The target was a DUF302 domain-containing protein from Thiothrix, possibly a single domain of it.

Target sequence: MKPPVLLTLLAWLLLNAGLAHANDNLLTVRVAQGFEPALQQVQDVLAGHGFTVAHIQKCDGGLHEMGYETDNYRVVFFGRLEDVRELSKTHPEMIPLFPFKLAVYAEGKDTILSVLNPSSLAPMLHADDSLQACLDGWEKDFRAVLADMQGSVTVALAH

The starting design, a 92-residue minibinder: SRMQKQIEILRLLKKLAKKKRSKIPEGLFEAIDDDISLLIQPLEESEDPDNEAVFEFMSAIIRGRINAIEQQLPGDEELKEIREFFEDLVNN

In silico complex, binder last:
């Protein structure tokens, strides 16, 4: 039967295209916590994954016009010293990737966490295999941080 | 303060890039200028200027920016002076 094969192929292509596009730019989770506890907890979770939180910046701009509480929006600037040192040796032109920025903002009684997916930069950067591995490693780390924020289930980094 | 000196170094880099603008591709100059401004803002707003881990992290970031600008301005004597000021800060 040719129609089921066509539908299966179309579904497979849409899943792969949707999966790639859904994960291209941002990693985003909703956390069942209020803004202030979530903001404090994400700093502790980042530290537990070996990140330094360099600054937490108040950011209001256009989010108020979209209905978000502007007093409940922060950008967490973070990274690892050793990542900066190593990248400075191997790909010094990529140092502007640091610091990383994690958005934290209230949405009703919940909190949204959002961060740029480092792997989404690989095509634009023309990443070689070693830079690709760094970007993918940071994606795994960011996904682990976000998973820790959502509950007790730890997402395995090998996945 | 050490963090105030980091801000001063970033301001010196911004001023140098503007002074040497004709030696830098126009689109790249504006990217450098905007990037340095975005680094200054967190340092000015810091609530813990004595945090050693933050100082070391931001210092590594600033060193990387000095290196990136040197690629555009190889052998520039003013950039060399800025690097010497930076190295004196991070070693003392």
């Amino acid at each position: 039967m040719k129609p089921p094969v066509l539908l299966t192929l179309l579904a497979w292509l849409l899943l792969n295209a949707g999966l790639a596009h859904a994960n291209d730019n941002l990693l985003t989770v909703r956390v069942a916590q209020g803004f202030e506890p979530a903001l404090q907890q994400v700093q502790d979770v980042l530290a537990g994954h070996g990140f330094t939180v360099a600054h937490i910046q108040k950011c209001d701009g256009g989010l108020h016009e979209m209905g978000y509480e502007t007093d409940n929006y922060r950008v967490v600037f973070f990274g690892r010293l050793e990542d900066v040192r190593e990248l400075s040796k191997t790909h010094p032109e990529m140092i502007p990737l640091f610091p990383f920025k994690l958005a934290v903002y209230a949405e009703g009684k919940d909190t949204i966490l959002s961060v740029l997916n480092p792997s989404s930069l690989a095509p634009m950067l023309h990443a070689d295999d070693s830079l690709q591995a760094c970007l993918d490693g940071w994606e795994k780390d960011f996904r682990a941080v976000l998973a820790d924020m959502q509950g007790s289930v730890t997402v395995a980094l090998a996945h | 303060s050490r963090m105030q000196k980091q801000i001063e170094i970033l301001r010196l880099l911004k001023k140098l890039a503007k002074k040497k603008r004709s030696k830098i591709p126009e689109g790249l100059f504006e990217a450098i200028d905007d990037d340095i401004s975005l680094l200054i803002q967190p340092l000015e707003e810091s609530e813990d200027p004595d945090n050693e881990a933050v100082f070391e992290f931001m210092s590594a970031i600033i060193r990387g920016r000095i290196n990136a600008i040197e690629q555009q301005l190889p052998g520039d004597e003013e950039l060399k002076e800025i690097r010497e000021f930076f190295e004196d800060l991070v070693n003392n």

The site on the target combined strands (Thr52 to His55, Gln57, Phe77 to Gly79, Lys101), helices (including Val84, Ser88, Pro92, Ile95 and Pro96) and the loop residues Arg80, Phe98 and Pro99. The binder faced it with helices 2 and 3. Every structure and binding outcome here was computed, not measured. Each step changed binder residues in the reference, meaning the best design so far, and was compared with it.

## Step 1: Ile61Met/Arg65Lys

Ile61Met/Arg65Lys greatly reduced predicted binding, and the start remained the reference. On helix 3, Ile61 had rested against the target's Val84, Phe98 and Pro99, while binder Arg65 hydrogen-bonded to the target backbone at Ile95 and Phe98. The variant could not be placed reliably. A more flexible methionine or the loss of arginine's branched hydrogen-bonding group could have been responsible.

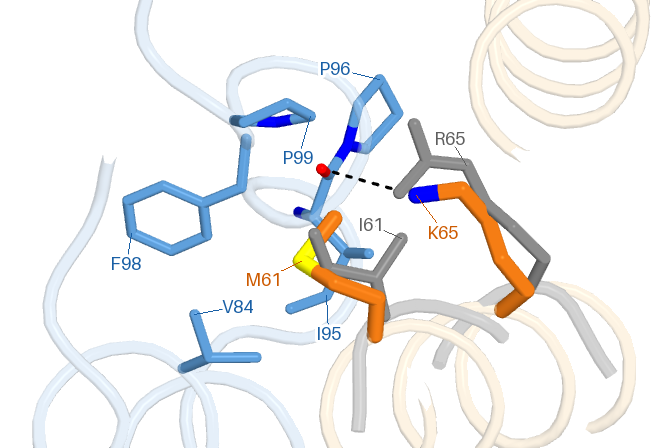
Ile61Met/Arg65Lys, with old side chains in gray, new ones in orange, and target Val84, Ile95, Pro96, Phe98 and Pro99 in blue. Here and below, any dashes link polar atoms that lie close in one sampled model; only those that persist from model to model count as bonds in the text.

## Step 2: Met58Ile/Ala60Tyr

Met58Ile/Ala60Tyr was predicted to bind worse and was dropped. In the reference, Met58 of helix 3 grazed target Ala54, and binder Ala60 sat against target Val84. No dependable binding arrangement emerged. Tyrosine may have been too large for alanine's space, although the isoleucine could also have contributed.

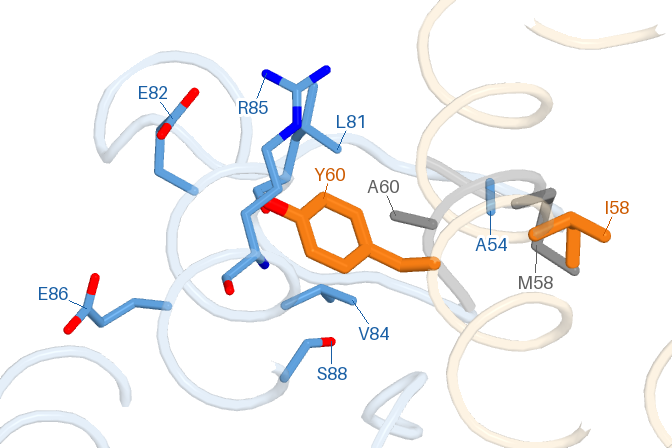
Met58Ile/Ala60Tyr laid onto the reference pose, near target Ala54, Val84, Arg85 and Ser88.

## Step 3: Val54Trp/Glu56Ile

With Val54Trp/Glu56Ile, computed binding went down sharply, and neither change was kept. These helix 3 positions had respectively contacted target Ala54 and brushed target Leu81. The variant's placement was uncertain, so crowding by tryptophan and the loss of a surface charge were only possible explanations.

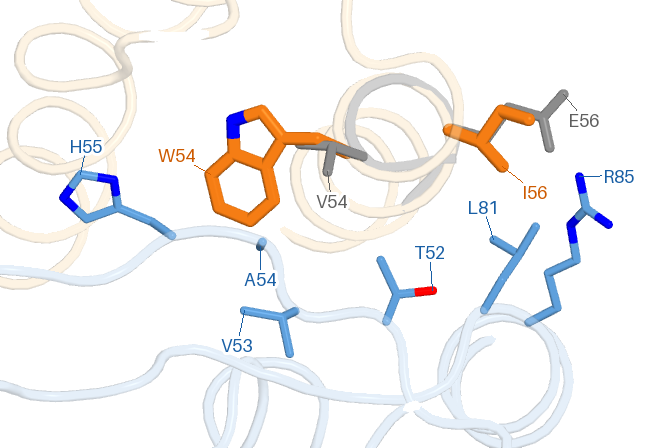
Val54Trp/Glu56Ile laid onto the reference pose, near target Thr52 to His55, Leu81 and Arg85.

## Step 4: Leu38Glu/Arg65Tyr

Leu38Glu/Arg65Tyr greatly improved predicted binding and became the reference. On helix 2, Leu38 had lacked a steady partner, whereas Glu38 formed a salt bridge with target Lys101. On helix 3, Tyr65 gave up arginine's hydrogen bonds and lay against target Ile95 and Pro96, a nonpolar patch that plausibly suited a ring.

Binder Asn67 also gained a hydrogen bond to the backbone of target Ser88, and binder Asn67 and Ala68 reached target Pro92. Binder Gln41 and Phe57 lost their packing with target Gln57 and Phe78, respectively. Neither change could be credited alone.

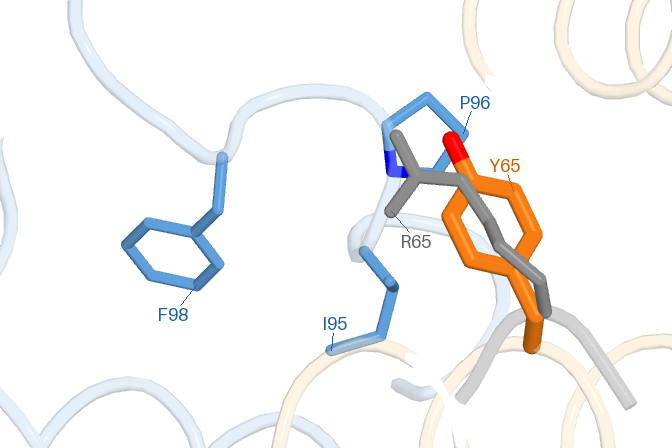
Arg65Tyr beside target Ile95, Pro96 and Phe98.

## Step 5: Leu39Tyr/Val54Ser

The modelled interface deteriorated with Leu39Tyr/Val54Ser, which was set aside. On helix 2, Tyr39 kept leucine's contact with target Pro99 and added Ala54 and Phe77. Binder Ser54 replaced valine's packing against target Ala54 with a hydrogen bond to its backbone. However, binder Glu38 lost its salt bridge, and binder Pro42 left target His55 and Phe77, suggesting that helix 2 had shifted.

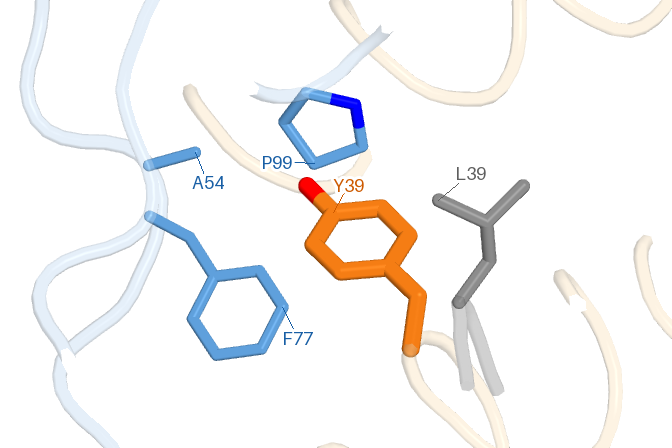
Leu39Tyr with target Ala54, Phe77 and Pro99.

## Step 6: Phe57Gln/Asn67Ser

Phe57Gln/Asn67Ser was computed to be strongly unfavorable and was discarded. From helix 3, Phe57 had spanned target Thr52, Ala54, Gly79, Arg80, Val84 and Pro99, while binder Asn67 hydrogen-bonded to target Ser88. The variant found no convincing pose. Polar glutamine probably replaced the ring poorly, and serine may have been too short to preserve asparagine's bonds.

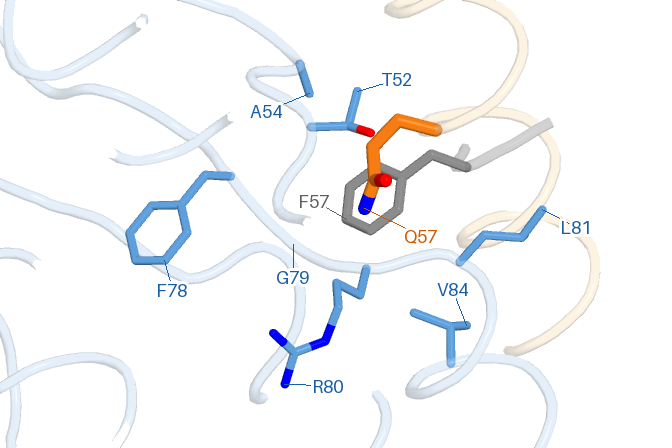
Phe57Gln among target Thr52, Ala54, Gly79, Arg80 and Val84.

## Step 7: Phe57Trp/Asn67His

Phe57Trp/Asn67His was predicted to bind far worse, leaving the reference in place. Without a reliable pose, the fate of the ring's packing and the bonds to target Ser88 could not be read. Both new side chains were larger, so either might have overfilled its space, even though tryptophan kept position 57 aromatic.

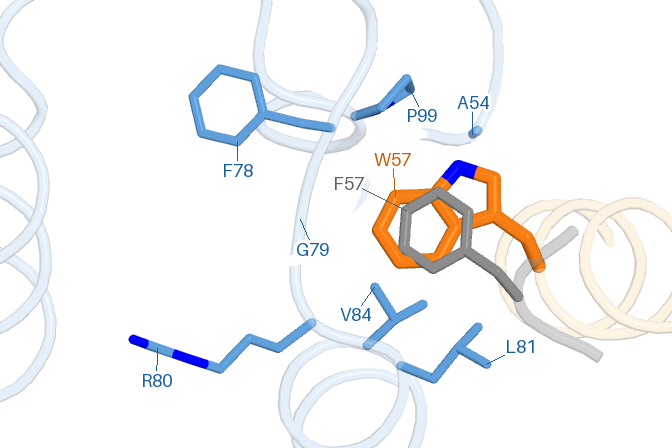
Phe57Trp among target Ala54, Gly79, Arg80, Val84 and Pro99.

## Step 8: Met58Phe/Ala68Val

Met58Phe/Ala68Val reduced predicted binding and was not retained. On helix 3, Phe58 pressed against target Ala54, which methionine had only skimmed. Binder Val68 kept alanine's contact with target Pro92 and added Glu93. These extra contacts did not explain the decline.

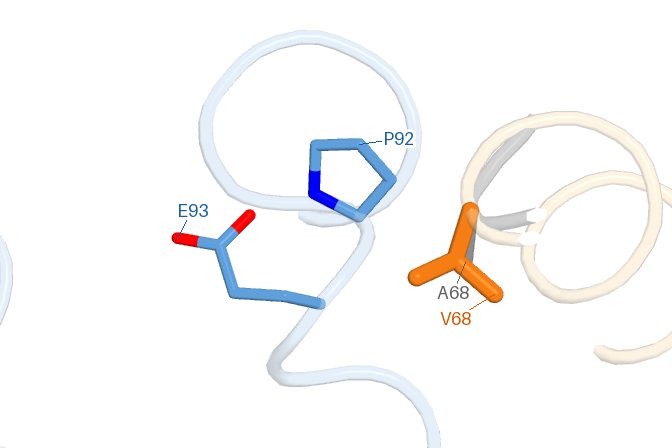
Ala68Val beside target Pro92 and Glu93.

## Step 9: Asp35Ser/Leu39Asn

Computed binding went up with Asp35Ser/Leu39Asn, and both helix 2 changes were carried forward. Ser35 settled against target Pro96, which aspartate had hardly reached, while binder Asn39 largely gave up leucine's contact with target Pro99. Binder Leu28 gained target Glu93, and binder Tyr65 lost target Pro96. Removing a charge beside a nonpolar proline may have helped, but this step did not separate the changes.

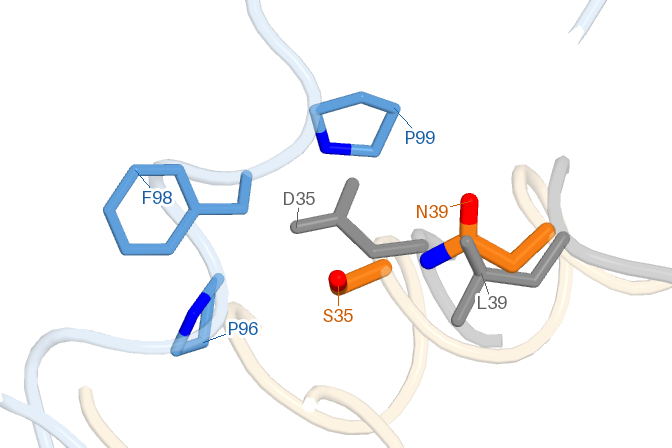
Asp35Ser/Leu39Asn with target Pro96, Phe98 and Pro99.

## Step 10: Glu38Arg/Arg63Gln

Glu38Arg/Arg63Gln left predicted binding essentially unchanged, so the reference stood. Binder Arg38 replaced the salt bridge with a positive charge near target Lys101, while position 63 on helix 3 stayed at the fringe of target Ser88. Tolerance of this charge reversal suggested that the salt bridge mattered little, and that step 4 may have owed more to binder Tyr65.

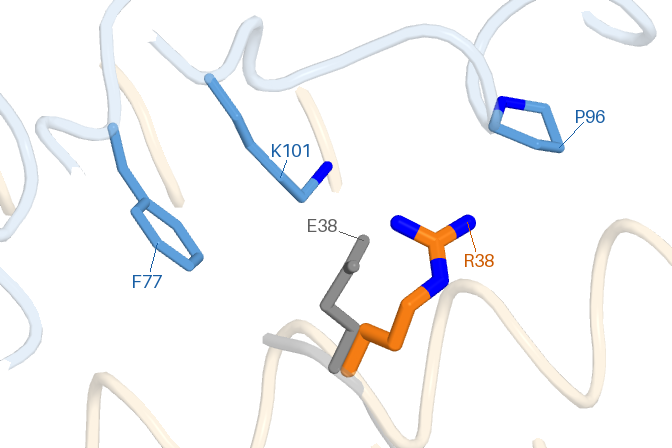
Glu38Arg near target Phe77, Pro96 and Lys101.

## Step 11: Glu45Ala/Arg63Gly

Glu45Ala/Arg63Gly was computed to be about neutral and was not adopted. Glu45 on helix 2 had only grazed target His55 and Gln57, as binder Arg63 had target Ser88, so trimming them presumably removed little. Binder Phe57 lost target Thr52, and binder Gly64 its backbone hydrogen bond to target Ser88, without evident cost.

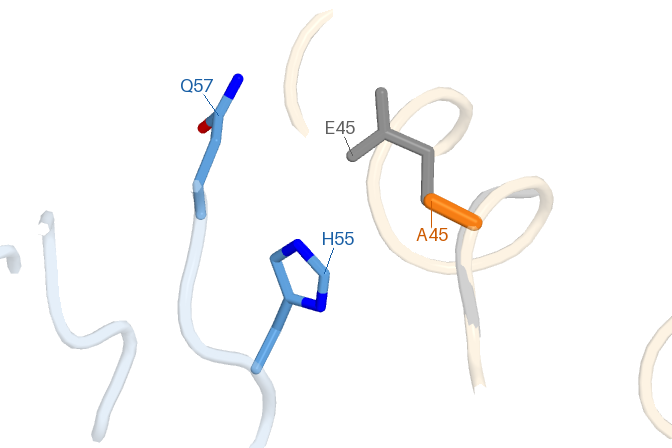
Glu45Ala near target His55 and Gln57.

## Step 12: Ser35Asn/Phe57Leu

With Ser35Asn/Phe57Leu, the modelled interface deteriorated severely, and the pair was rejected. Binder Asn35 still met target Pro96, but of the ring's partners on the target, leucine retained only Thr52 and Gly79. Binder Asn67 also lost its hold on target Pro92 and the Ser88 backbone. Leucine, though hydrophobic, seemed too small to span the site.

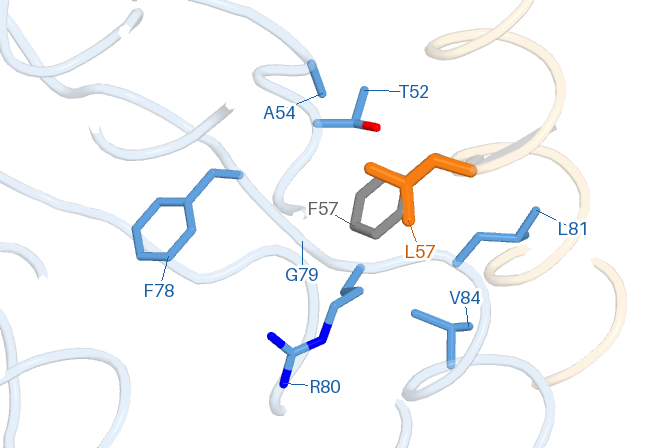
Phe57Leu among target Thr52, Ala54, Gly79, Arg80 and Val84.

## Step 13: Ser35Asn/Ala68Leu

Ser35Asn/Ala68Leu was predicted to bind about as well as the reference, which stayed. Binder Asn35 kept target Pro96, and binder Leu68 extended from target Pro92 to Glu93 and Pro96. Binder Tyr65 regained target Pro96 as binder Leu28 lost target Glu93, perhaps an even trade. The tolerance of asparagine here pointed to Phe57Leu as the likely cause of the decline in step 12.

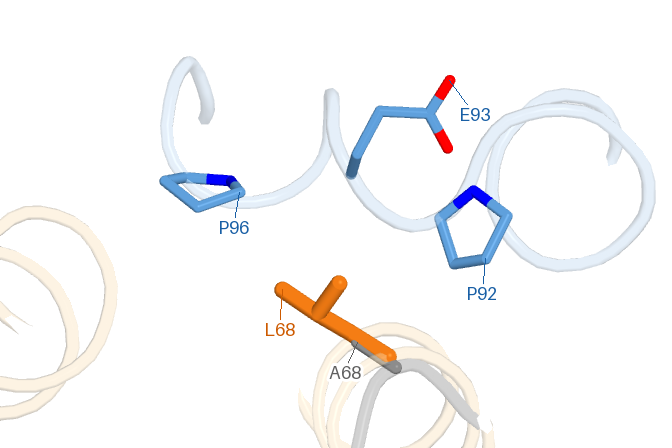
Ala68Leu with target Pro92, Glu93 and Pro96.

## Step 14: Pro42Ala/Ser46Asp

Computed binding held roughly level with Pro42Ala/Ser46Asp, and neither change was kept. On helix 2, Ala42 preserved proline's contact with target His55 but lost Phe77, which binder Glu38 picked up, possibly compensating. Binder position 46, in a loop, had no lasting target contact in either form.

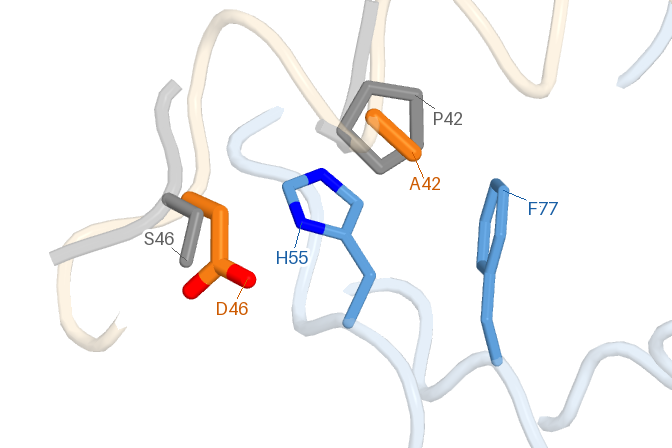
Pro42Ala/Ser46Asp with target His55 and Phe77.

## Step 15: Asn39Leu/Ser59Ala

Asn39Leu/Ser59Ala made little difference to predicted binding, and the reference remained. Binder Leu39 recovered its packing with target Pro99, while position 59 on helix 3 stayed clear of the target. Binder Glu45 gained a hydrogen bond to target Gln57, and binder Tyr65 touched target Pro96 again. Since leucine returned without apparent penalty, Asp35Ser seemed the likelier source of the gain in step 9.

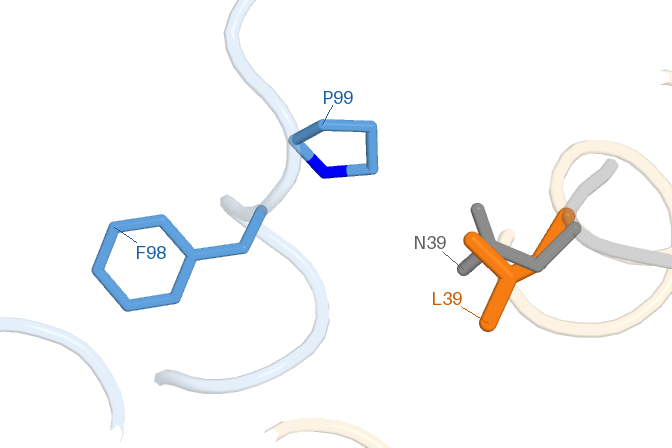
Asn39Leu beside target Phe98 and Pro99.

## Step 16: Ala31Met/Ile61Leu

Predicted binding was about unchanged with Ala31Met/Ile61Leu, which was not taken up. Met31 on helix 2 met target Pro96 as alanine had, and binder Leu61 preserved isoleucine's contacts with target Val84 and Phe98. Binder Val54 slipped off target Ala54. Both replacements apparently supplied equivalent nonpolar packing.

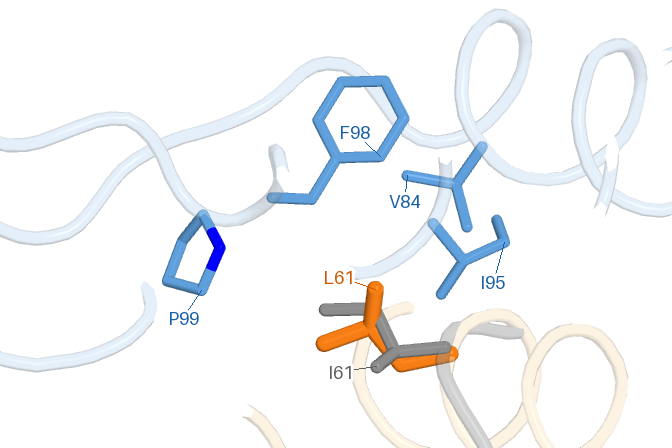
Ile61Leu with target Val84, Ile95, Phe98 and Pro99.

## The best design and what the target favored

The best design was that of step 9, carrying Asp35Ser/Leu38Glu/Leu39Asn/Arg65Tyr. It was predicted to bind far better than the start, with a confidently modelled interface.

Final sequence: SRMQKQIEILRLLKKLAKKKRSKIPEGLFEAIDDSISENIQPLEESEDPDNEAVFEFMSAIIRGYINAIEQQLPGDEELKEIREFFEDLVNN

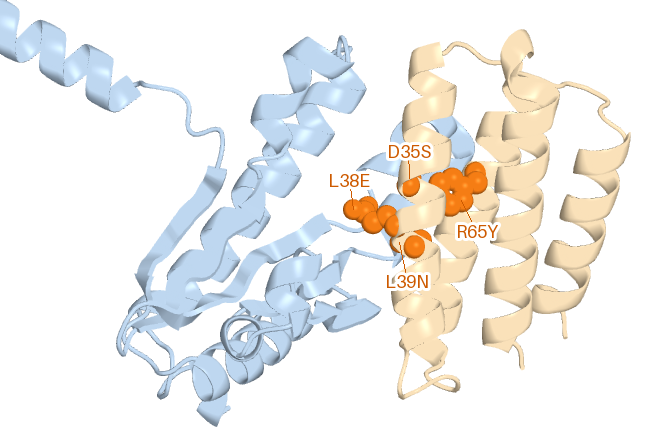
The final complex, with the target in pale blue, the binder in pale orange and side chains differing from the start as orange spheres.

The predictions favored an interface carried mainly by binder helix 3, although paired changes left each position's role an inference. Phenylalanine at 57 was the clearest preference, bridging the target's strands and Val84. Around it, the favored binder had valine at 54, a small alanine at 60, isoleucine or leucine at 61, tyrosine at 65 against target Ile95, and asparagine at 67 bonded to target Ser88. On helix 2, a neutral serine or asparagine at 35 suited target Pro96, while positions 31, 38, 42 and 45 tolerated substitution, and 39 accepted leucine or asparagine.

The predictions disfavored variants that replaced binder Phe57, even with another hydrophobic residue, or that put aromatic bulk at binder positions 39, 54, 58 or 60. They also disfavored Ile61Met/Arg65Lys. Side chains that fitted the available space appeared to matter more than simply adding contacts.